Engineer: The target is the thiamin/hydroxymethyl pyrimidine-binding YkoF putative domain-containing protein from Candidatus Hakubella thermalkaliphila.

Target sequence: MMMAQVSLYPLAQEDLNPAIEEVWKTFKERGLQYRITPMSTCVWAEEDGRVFSALEEAFARARAHGSAVMVMTVTSGGKVKALLEYL

Starting nanobody binder, numbered sequentially: QVQLQESGGGLVQPGGSLRLSCAASGRTENALEMSWFRQAPGKEREFVATAVVRNGISFYADSVQGRFTVSRDNAKNTVYLQMNSLKPEDTAVYYCAIDIEESSGLSEQYWGQGTQVTVSS

Structure prediction before any mutation:
């Protein structure tokens, strides 16, 4: 099991929502579990490849709206279930 | 322990409009999101729209952006999908789903039985 905390920062755009929404659309379309938080989005899955593949697509889709920075913090193993309790 | 009931499907001409409703009942106080999915014959179920409960954010599949609007009645735990400028490719069974936060912190997703939308001339 793997969890990523993801923040997307679109650059030089009048409306930031279209780029940020690409992240959520990607997770929803891929059937990943996620939680939107005030400053980021947490996403998790049993297989690490599902998380990383989704992040790659999310970033590619977000960059179609313009330049962006994506920051990811990842963790794995038994700690993931404990961290989910704080969400 | 959560039940969803869709309504409002039917037959409509291209360019027409329909409004779908989904009423949630049971243990819904920890709802995170209410969503619409659809499944056309011979295709995989696909995401259509989501309304986030806590902050009112909505987001949409690219194929429906600008034509469909999702909204929620907080008091009734009911989600709506306003579908405008309908096209034959929108023909599908539309499913309502709700994501509920469980005591473990994980999410549990519940589904309705679906309502048929047919767009045909």

Analyst: All structures and binding changes here are computed predictions, not measurements.

Engineer: The first design changes the binder's isoleucine 57 to glutamate, phenylalanine 59 to tyrosine and glycine 105 to arginine. In CDR2, Ile57 rests on target Trp24, and Phe59 on target Glu21, Trp24, Lys25 and Lys28. In CDR3, Gly105 makes a backbone hydrogen bond to target Arg35. Is the predicted effect enhancing, neutral or detrimental?

Analyst: Strongly detrimental, and no reliable binding arrangement emerges. Charge beside the target's Trp24 or Arg35 may be unwelcome, but the mutations can't be separated. The starting design remains the running best.

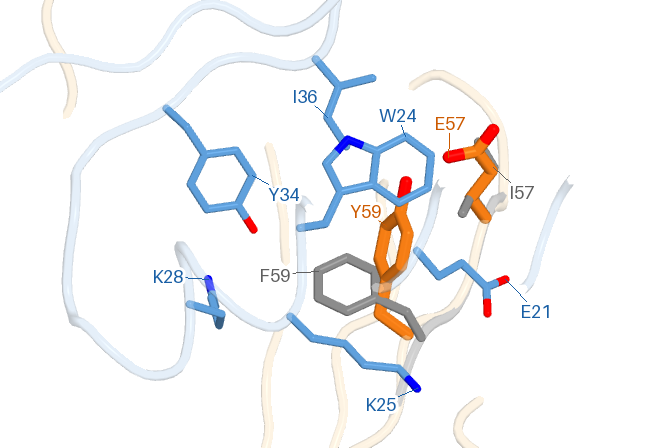
Isoleucine 57 to glutamate and phenylalanine 59 to tyrosine, overlaid on the earlier pose near target Trp24 and Lys28, with old side chains gray, new ones orange and target residues blue. Throughout, dashed lines are the polar contacts of just the one model drawn; the discussion ignores those that don't recur across predictions.

Engineer: Would you expect serine 35 to leucine with serine 107 to proline to help? Ser35 in CDR1 hydrogen-bonds to target Lys28, and Ser107 in CDR3 makes a backbone hydrogen bond to target Gln33.

Analyst: No, they should hinder engagement severely, and the placement becomes uncertain. Leucine has no hydroxyl and proline no backbone NH, so either could remove a hydrogen bond.

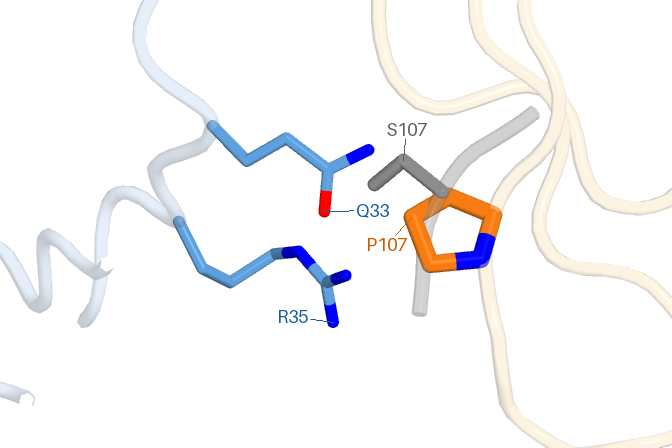
Serine 107 to proline, overlaid on the earlier pose near target Gln33 and Arg35.

Engineer: Is leucine 32 to isoleucine with arginine 54 to alanine deleterious? Leu32 in CDR1 lies against target Arg35, while Arg54 in CDR2 grazes target Pro38.

Analyst: No, the pair is predicted to be neutral and isn't kept. Ile32 preserves the packing, and Ala54 has no consistent contact, suggesting the arginine contributes little.

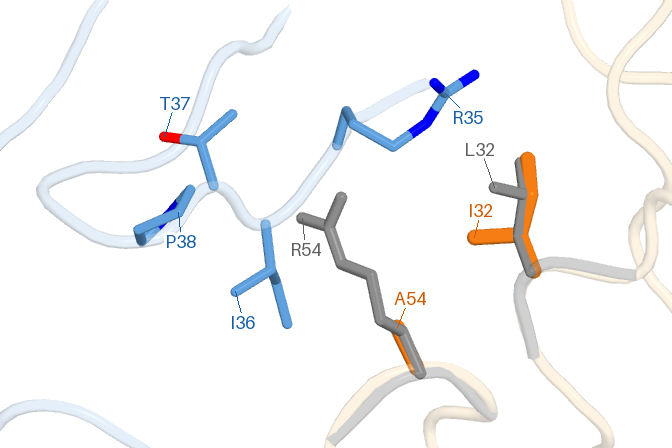
Leucine 32 to isoleucine and arginine 54 to alanine, near target Arg35 and Pro38.

Engineer: How would you classify serine 35 to glutamine alone, replacing that small hydrogen-bond partner of target Lys28?

Analyst: Detrimental in the prediction. Gln35 still bonds to the lysine, but the binder's framework Phe37 stops packing against it. The longer side chain probably crowds the site.

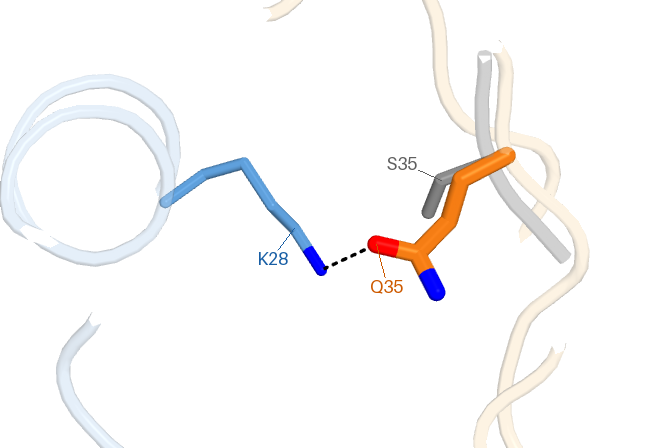
Serine 35 to glutamine, beside target Lys28.

Engineer: Should asparagine 55 to tyrosine with serine 107 to leucine help? Asn55 in CDR2 only brushes target Ile36, and Ser107 has its backbone bond to target Gln33.

Analyst: Yes, they should, and this becomes the running best. Tyr55 covers target Ile36 and Pro38. Leu107 retains the backbone bond and adds packing against target Gln33 and Trp44. Both plausibly bury more nonpolar surface, though their shares are unknown.

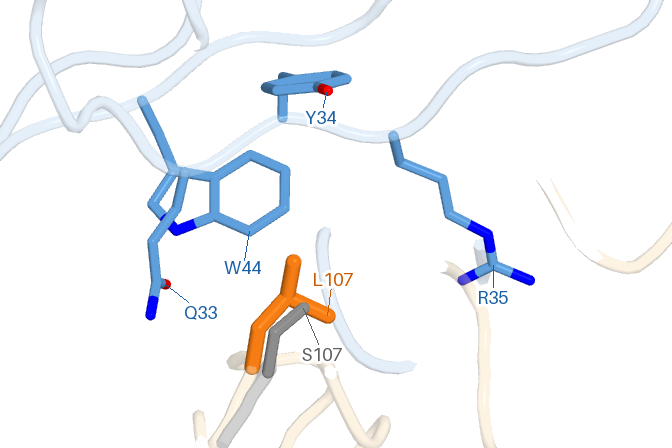
Serine 107 to leucine, with target Gln33, Arg35 and Trp44.

Engineer: Is leucine 32 to phenylalanine with leucine 106 to isoleucine deleterious? Leu32 meets target Arg35, and Leu106 in CDR3 sits against target Trp44 and Leu84.

Analyst: Yes, predicted binding weakens. Phe32 still meets the arginine, but Ile106 loses both partners and merely skims target Gln33. Branching near the backbone may limit its reach, although the new ring could also contribute.

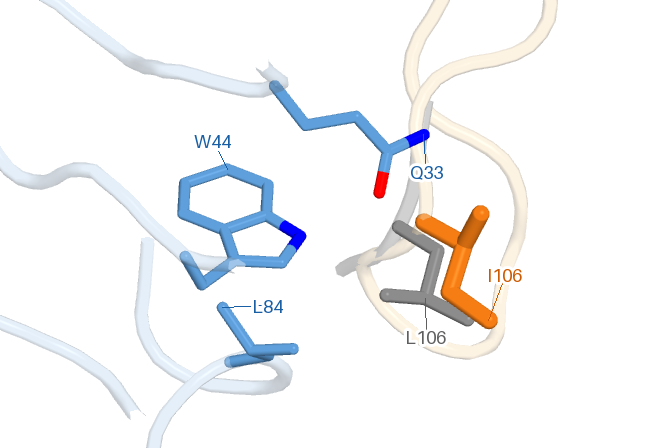
Leucine 106 to isoleucine, with target Gln33, Trp44 and Leu84.

Engineer: How do you classify tyrosine 55 to serine with aspartate 99 to glycine? Tyr55 covers target Ile36 and Pro38, and Asp99 in CDR3 forms a salt bridge with target Lys28.

Analyst: The modelled effect is highly detrimental. Neither replacement holds a contact. The binder's Glu33, Thr50 and Leu106 also lose packing against target Tyr34, Lys28 and Leu84, respectively. Removing both a ring and a charge pair seems to loosen the wider interface.

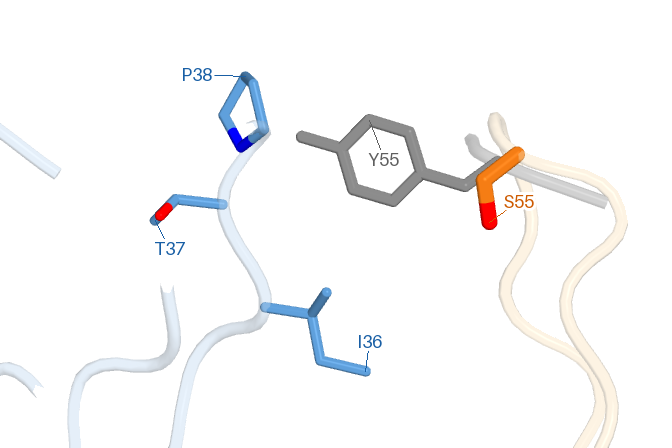
Tyrosine 55 to serine, near target Ile36, Thr37 and Pro38.

Engineer: Would you expect serine 103 to arginine with leucine 106 to tyrosine to help? Ser103 in CDR3 hardly reaches target Glu85, while Leu106 contacts target Trp44 and Leu84.

Analyst: No, predicted engagement seems unaffected, so neither is kept. Arg103 finds no stable partner. Tyr106 lies against target Met1, Lys81 and Leu84, but both it and the binder's Leu107 lose target Trp44. The gains and losses may cancel.

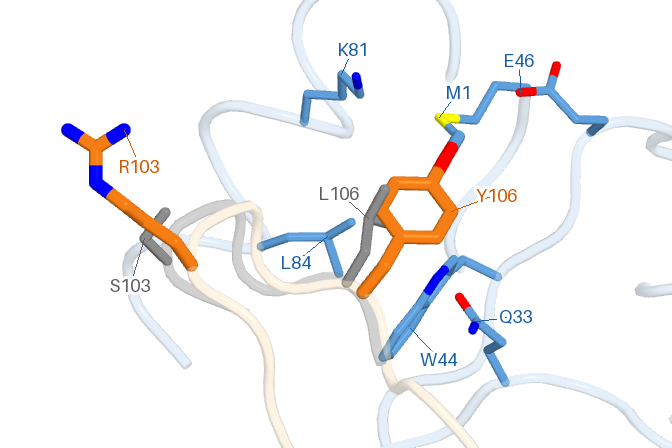
Serine 103 to arginine and leucine 106 to tyrosine, near target Met1, Trp44, Lys81 and Leu84.

Engineer: Is it deleterious to combine leucine 32 to valine, serine 104 to threonine and leucine 106 to methionine? Leu32 contacts target Arg35, Ser104 skims target Lys81, Leu84 and Glu85, and Leu106 contacts target Trp44 and Leu84.

Analyst: No, it is predicted to be advantageous, and all three enter the running best. Each keeps the same partners, so the contacts don't explain the gain. Flexible methionine might fit more snugly, but no mutation is isolated.

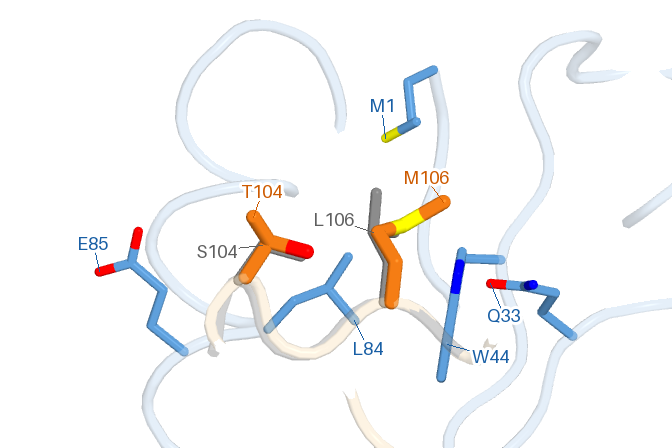
Serine 104 to threonine and leucine 106 to methionine, near target Trp44, Leu84 and Glu85.

Engineer: Val32 now rests on target Arg35. How would you classify valine 32 to tyrosine?

Analyst: Detrimental to predicted affinity. Tyr32 keeps that contact and hydrogen-bonds to the backbone of target Ile36, while the binder's Gly105 regains its backbone bond to target Arg35. However, the binder's Tyr55 loses target Thr37 and Pro38, and its Thr50 loses target Lys28. A ring here appears to displace CDR2, costing more than the new bonds repay.

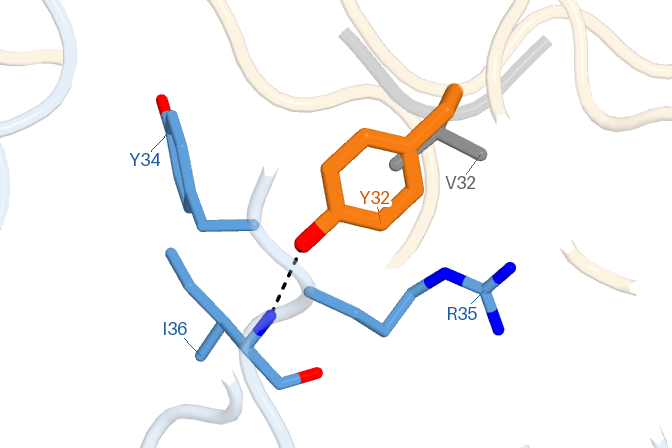
Valine 32 to tyrosine, beside target Tyr34, Arg35 and Ile36.

Engineer: Should glutamate 33 to tryptophan with leucine 107 to glutamate help? Glu33 in CDR1 forms a salt bridge with target Lys28, and both hydrogen-bonds to and packs against target Tyr34. Leu107 has its backbone bond to target Gln33.

Analyst: No, they should greatly hinder engagement, and the complex can't be modelled with confidence. Tryptophan cannot replace the salt bridge, and a charge at 107 may suit its surroundings poorly.

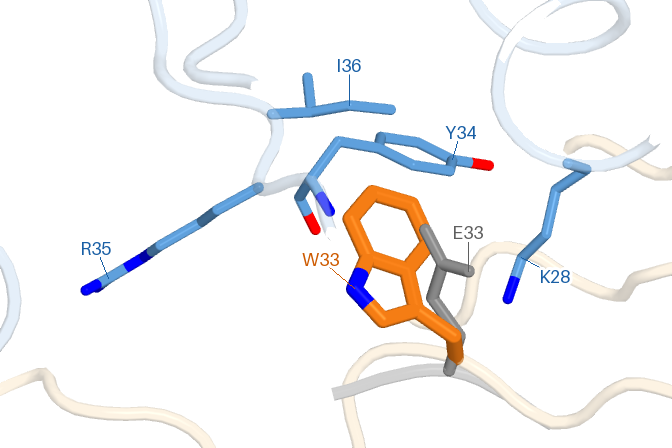
Glutamate 33 to tryptophan, near target Lys28 and Tyr34.

Engineer: Is serine 103 to alanine deleterious, with the serine just brushing target Glu85?

Analyst: No, it is neutral in the prediction, and the running best stands. Ala103 makes the same faint contact, so the hydroxyl looks dispensable.

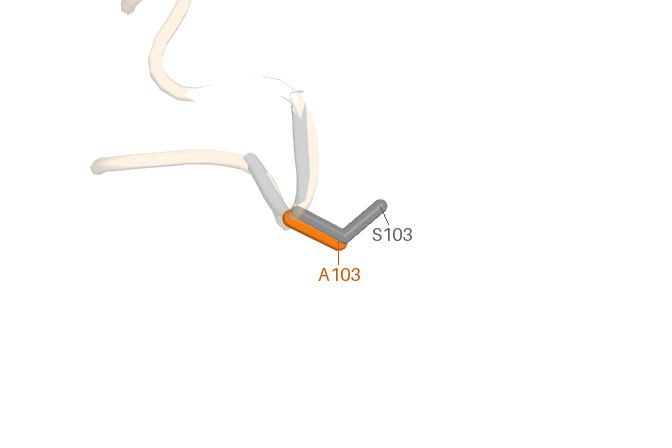
Serine 103 to alanine, with no target residue close enough to draw.

Engineer: Classify threonine 50 to tyrosine, phenylalanine 59 to threonine and methionine 106 to asparagine together. Thr50 in CDR2 touches target Lys28, Phe59 spans the target helix from Glu21 to Lys28, and Met106 contacts target Trp44 and Leu84.

Analyst: Severely detrimental by prediction, with no dependable pose. Tyr50 may crowd the target's lysine, while Thr59 and Asn106 offer much less nonpolar surface. Any of them could be responsible.

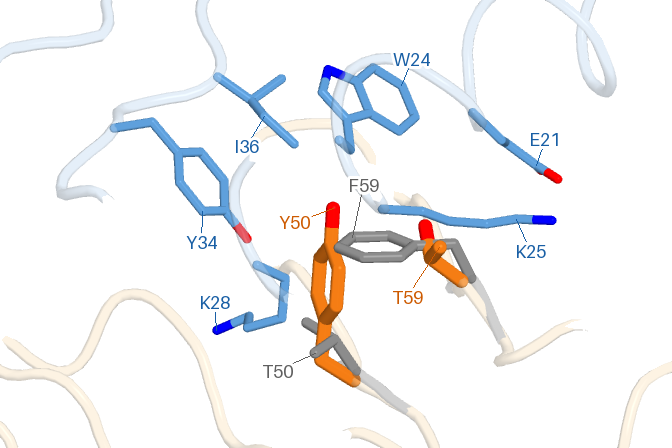
Threonine 50 to tyrosine and phenylalanine 59 to threonine, overlaid on the earlier pose near target Trp24 and Lys28.

Engineer: Would you expect glutamate 33 to isoleucine alone to help? The glutamate engages target Lys28 and Tyr34.

Analyst: No, it should hinder engagement badly. The binder docks differently, with Ile33 against target Tyr9 and Leu16. This suggests the carboxylate helps fix the original orientation.

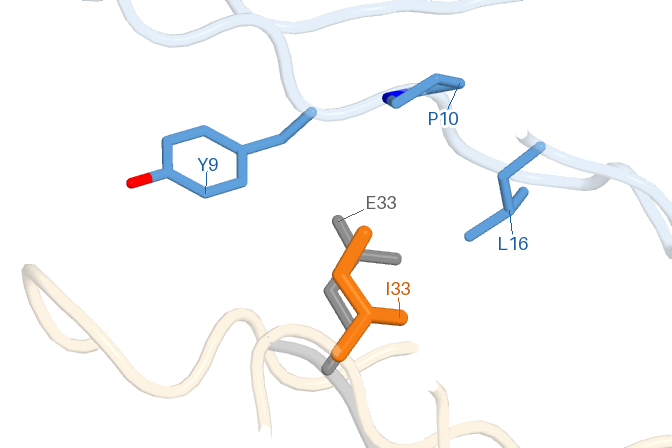
Glutamate 33 to isoleucine, with the designs superimposed near target Tyr9, Pro10 and Leu16.

Engineer: Is phenylalanine 59 to leucine deleterious? The ring lies across target Glu21, Trp24, Lys25 and Lys28.

Analyst: Yes, it is predicted to be. Leu59 keeps the first two partners but loses both lysines. Elsewhere, the binder's Ile57, Met106 and Leu107 gain packing against target Ile36, Met1 and Gln33, respectively, without making up the loss. A broad ring probably covers the lysines' carbon chains better.

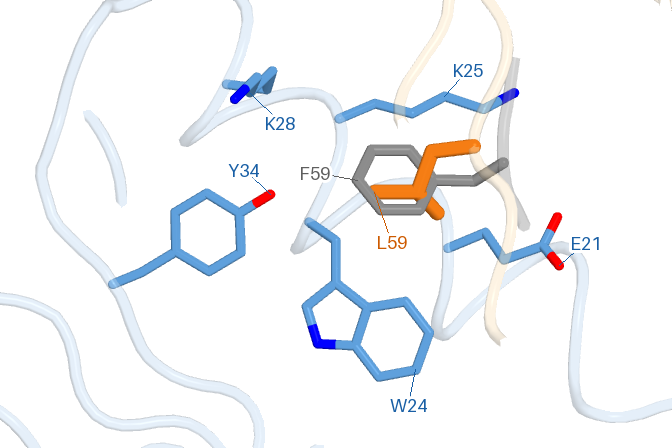
Phenylalanine 59 to leucine, with target Glu21, Trp24, Lys25 and Lys28.

Engineer: How do you classify glutamate 33 to leucine, again replacing the partner of target Lys28 and Tyr34?

Analyst: Strongly detrimental in the model. The binder again shifts position, with Leu33 against target Tyr9. Two aliphatic shapes fare alike, which points to the missing charge and hydrogen bond.

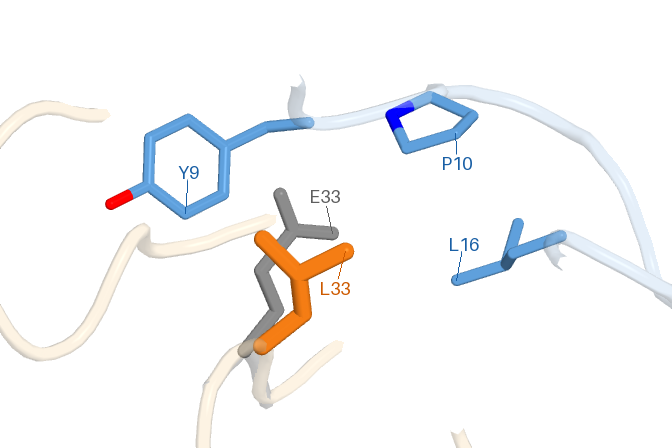
Glutamate 33 to leucine, with the designs superimposed near target Tyr9, Pro10 and Leu16.

Engineer: Should glutamate 101 to arginine help? Glu101 in CDR3 packs against target Arg35 and forms a salt bridge with it.

Analyst: Yes, it should, and it joins the running best. Arg101 gives up the bridge and puts a like charge near target Arg35, but hydrogen-bonds to the backbone of target Leu84 and Glu85. The binder's Leu107 also gains packing against target Gln33 and Arg35. Arginine likely reaches free carbonyls near the end of that helix, and the new contacts seem to outweigh the repulsion.

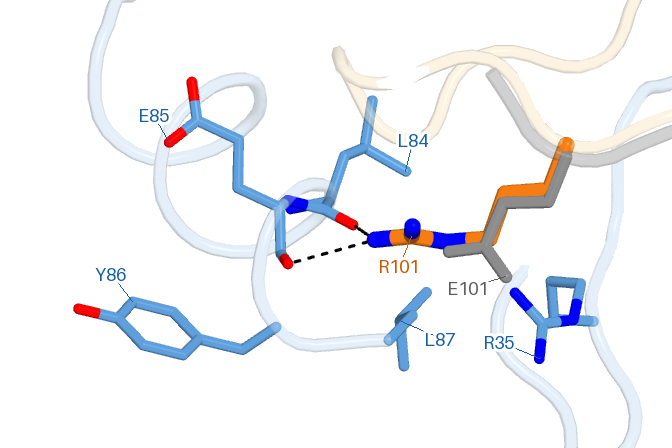
Glutamate 101 to arginine, with target Arg35, Leu84 and Glu85.

Engineer: Which design is best overall?

Analyst: That one, with a confidently modelled interface and far better predicted binding than the start. It carries Val32, Tyr55, Arg101, Thr104, Met106 and Leu107.

Its sequence is: QVQLQESGGGLVQPGGSLRLSCAASGRTENAVEMSWFRQAPGKEREFVATAVVRYGISFYADSVQGRFTVSRDNAKNTVYLQMNSLKPEDTAVYYCAIDIRESTGMLEQYWGQGTQVTVSS

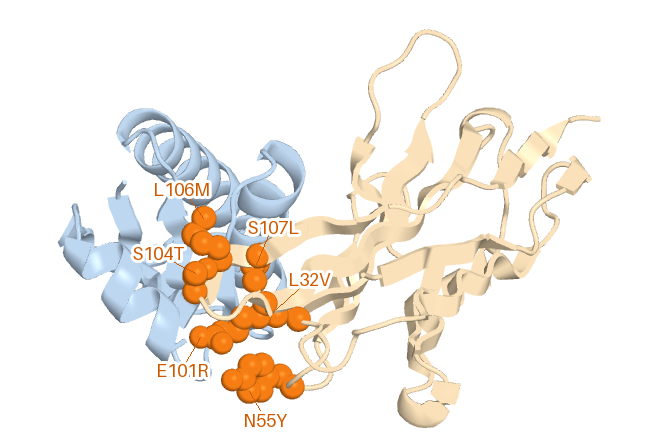
The final complex, with the target pale blue, the binder pale orange and side chains that differ from the start as orange spheres.

Engineer: What does this target want from a binder?

Analyst: The predictions favor enclosing target Lys28 with the binder's acidic Glu33 and Asp99 and a small, polar Ser35, with packing from Phe37, Phe47 and Thr50. The binder's Phe59 lays an aromatic ring along the same helix. Single mutations support Glu33 most strongly, then Ser35 and Phe59.

Along the target strand, they favor a compact aliphatic residue at binder position 32 against target Arg35, and tyrosine at 55 over target Ile36 and Pro38. In CDR3, they favor methionine at 106 and leucine at 107 around target Trp44, plus arginine at 101 reaching the backbone of target Leu84 and Glu85. The preferences at 55, 106 and 107 rest on combined mutations, and position 103 looks tolerant.

They disfavor nonpolar residues at binder position 33, larger ones at 35, rings at 32 and smaller ones at 59. A new hydrogen bond is a poor trade here if it disturbs packing elsewhere.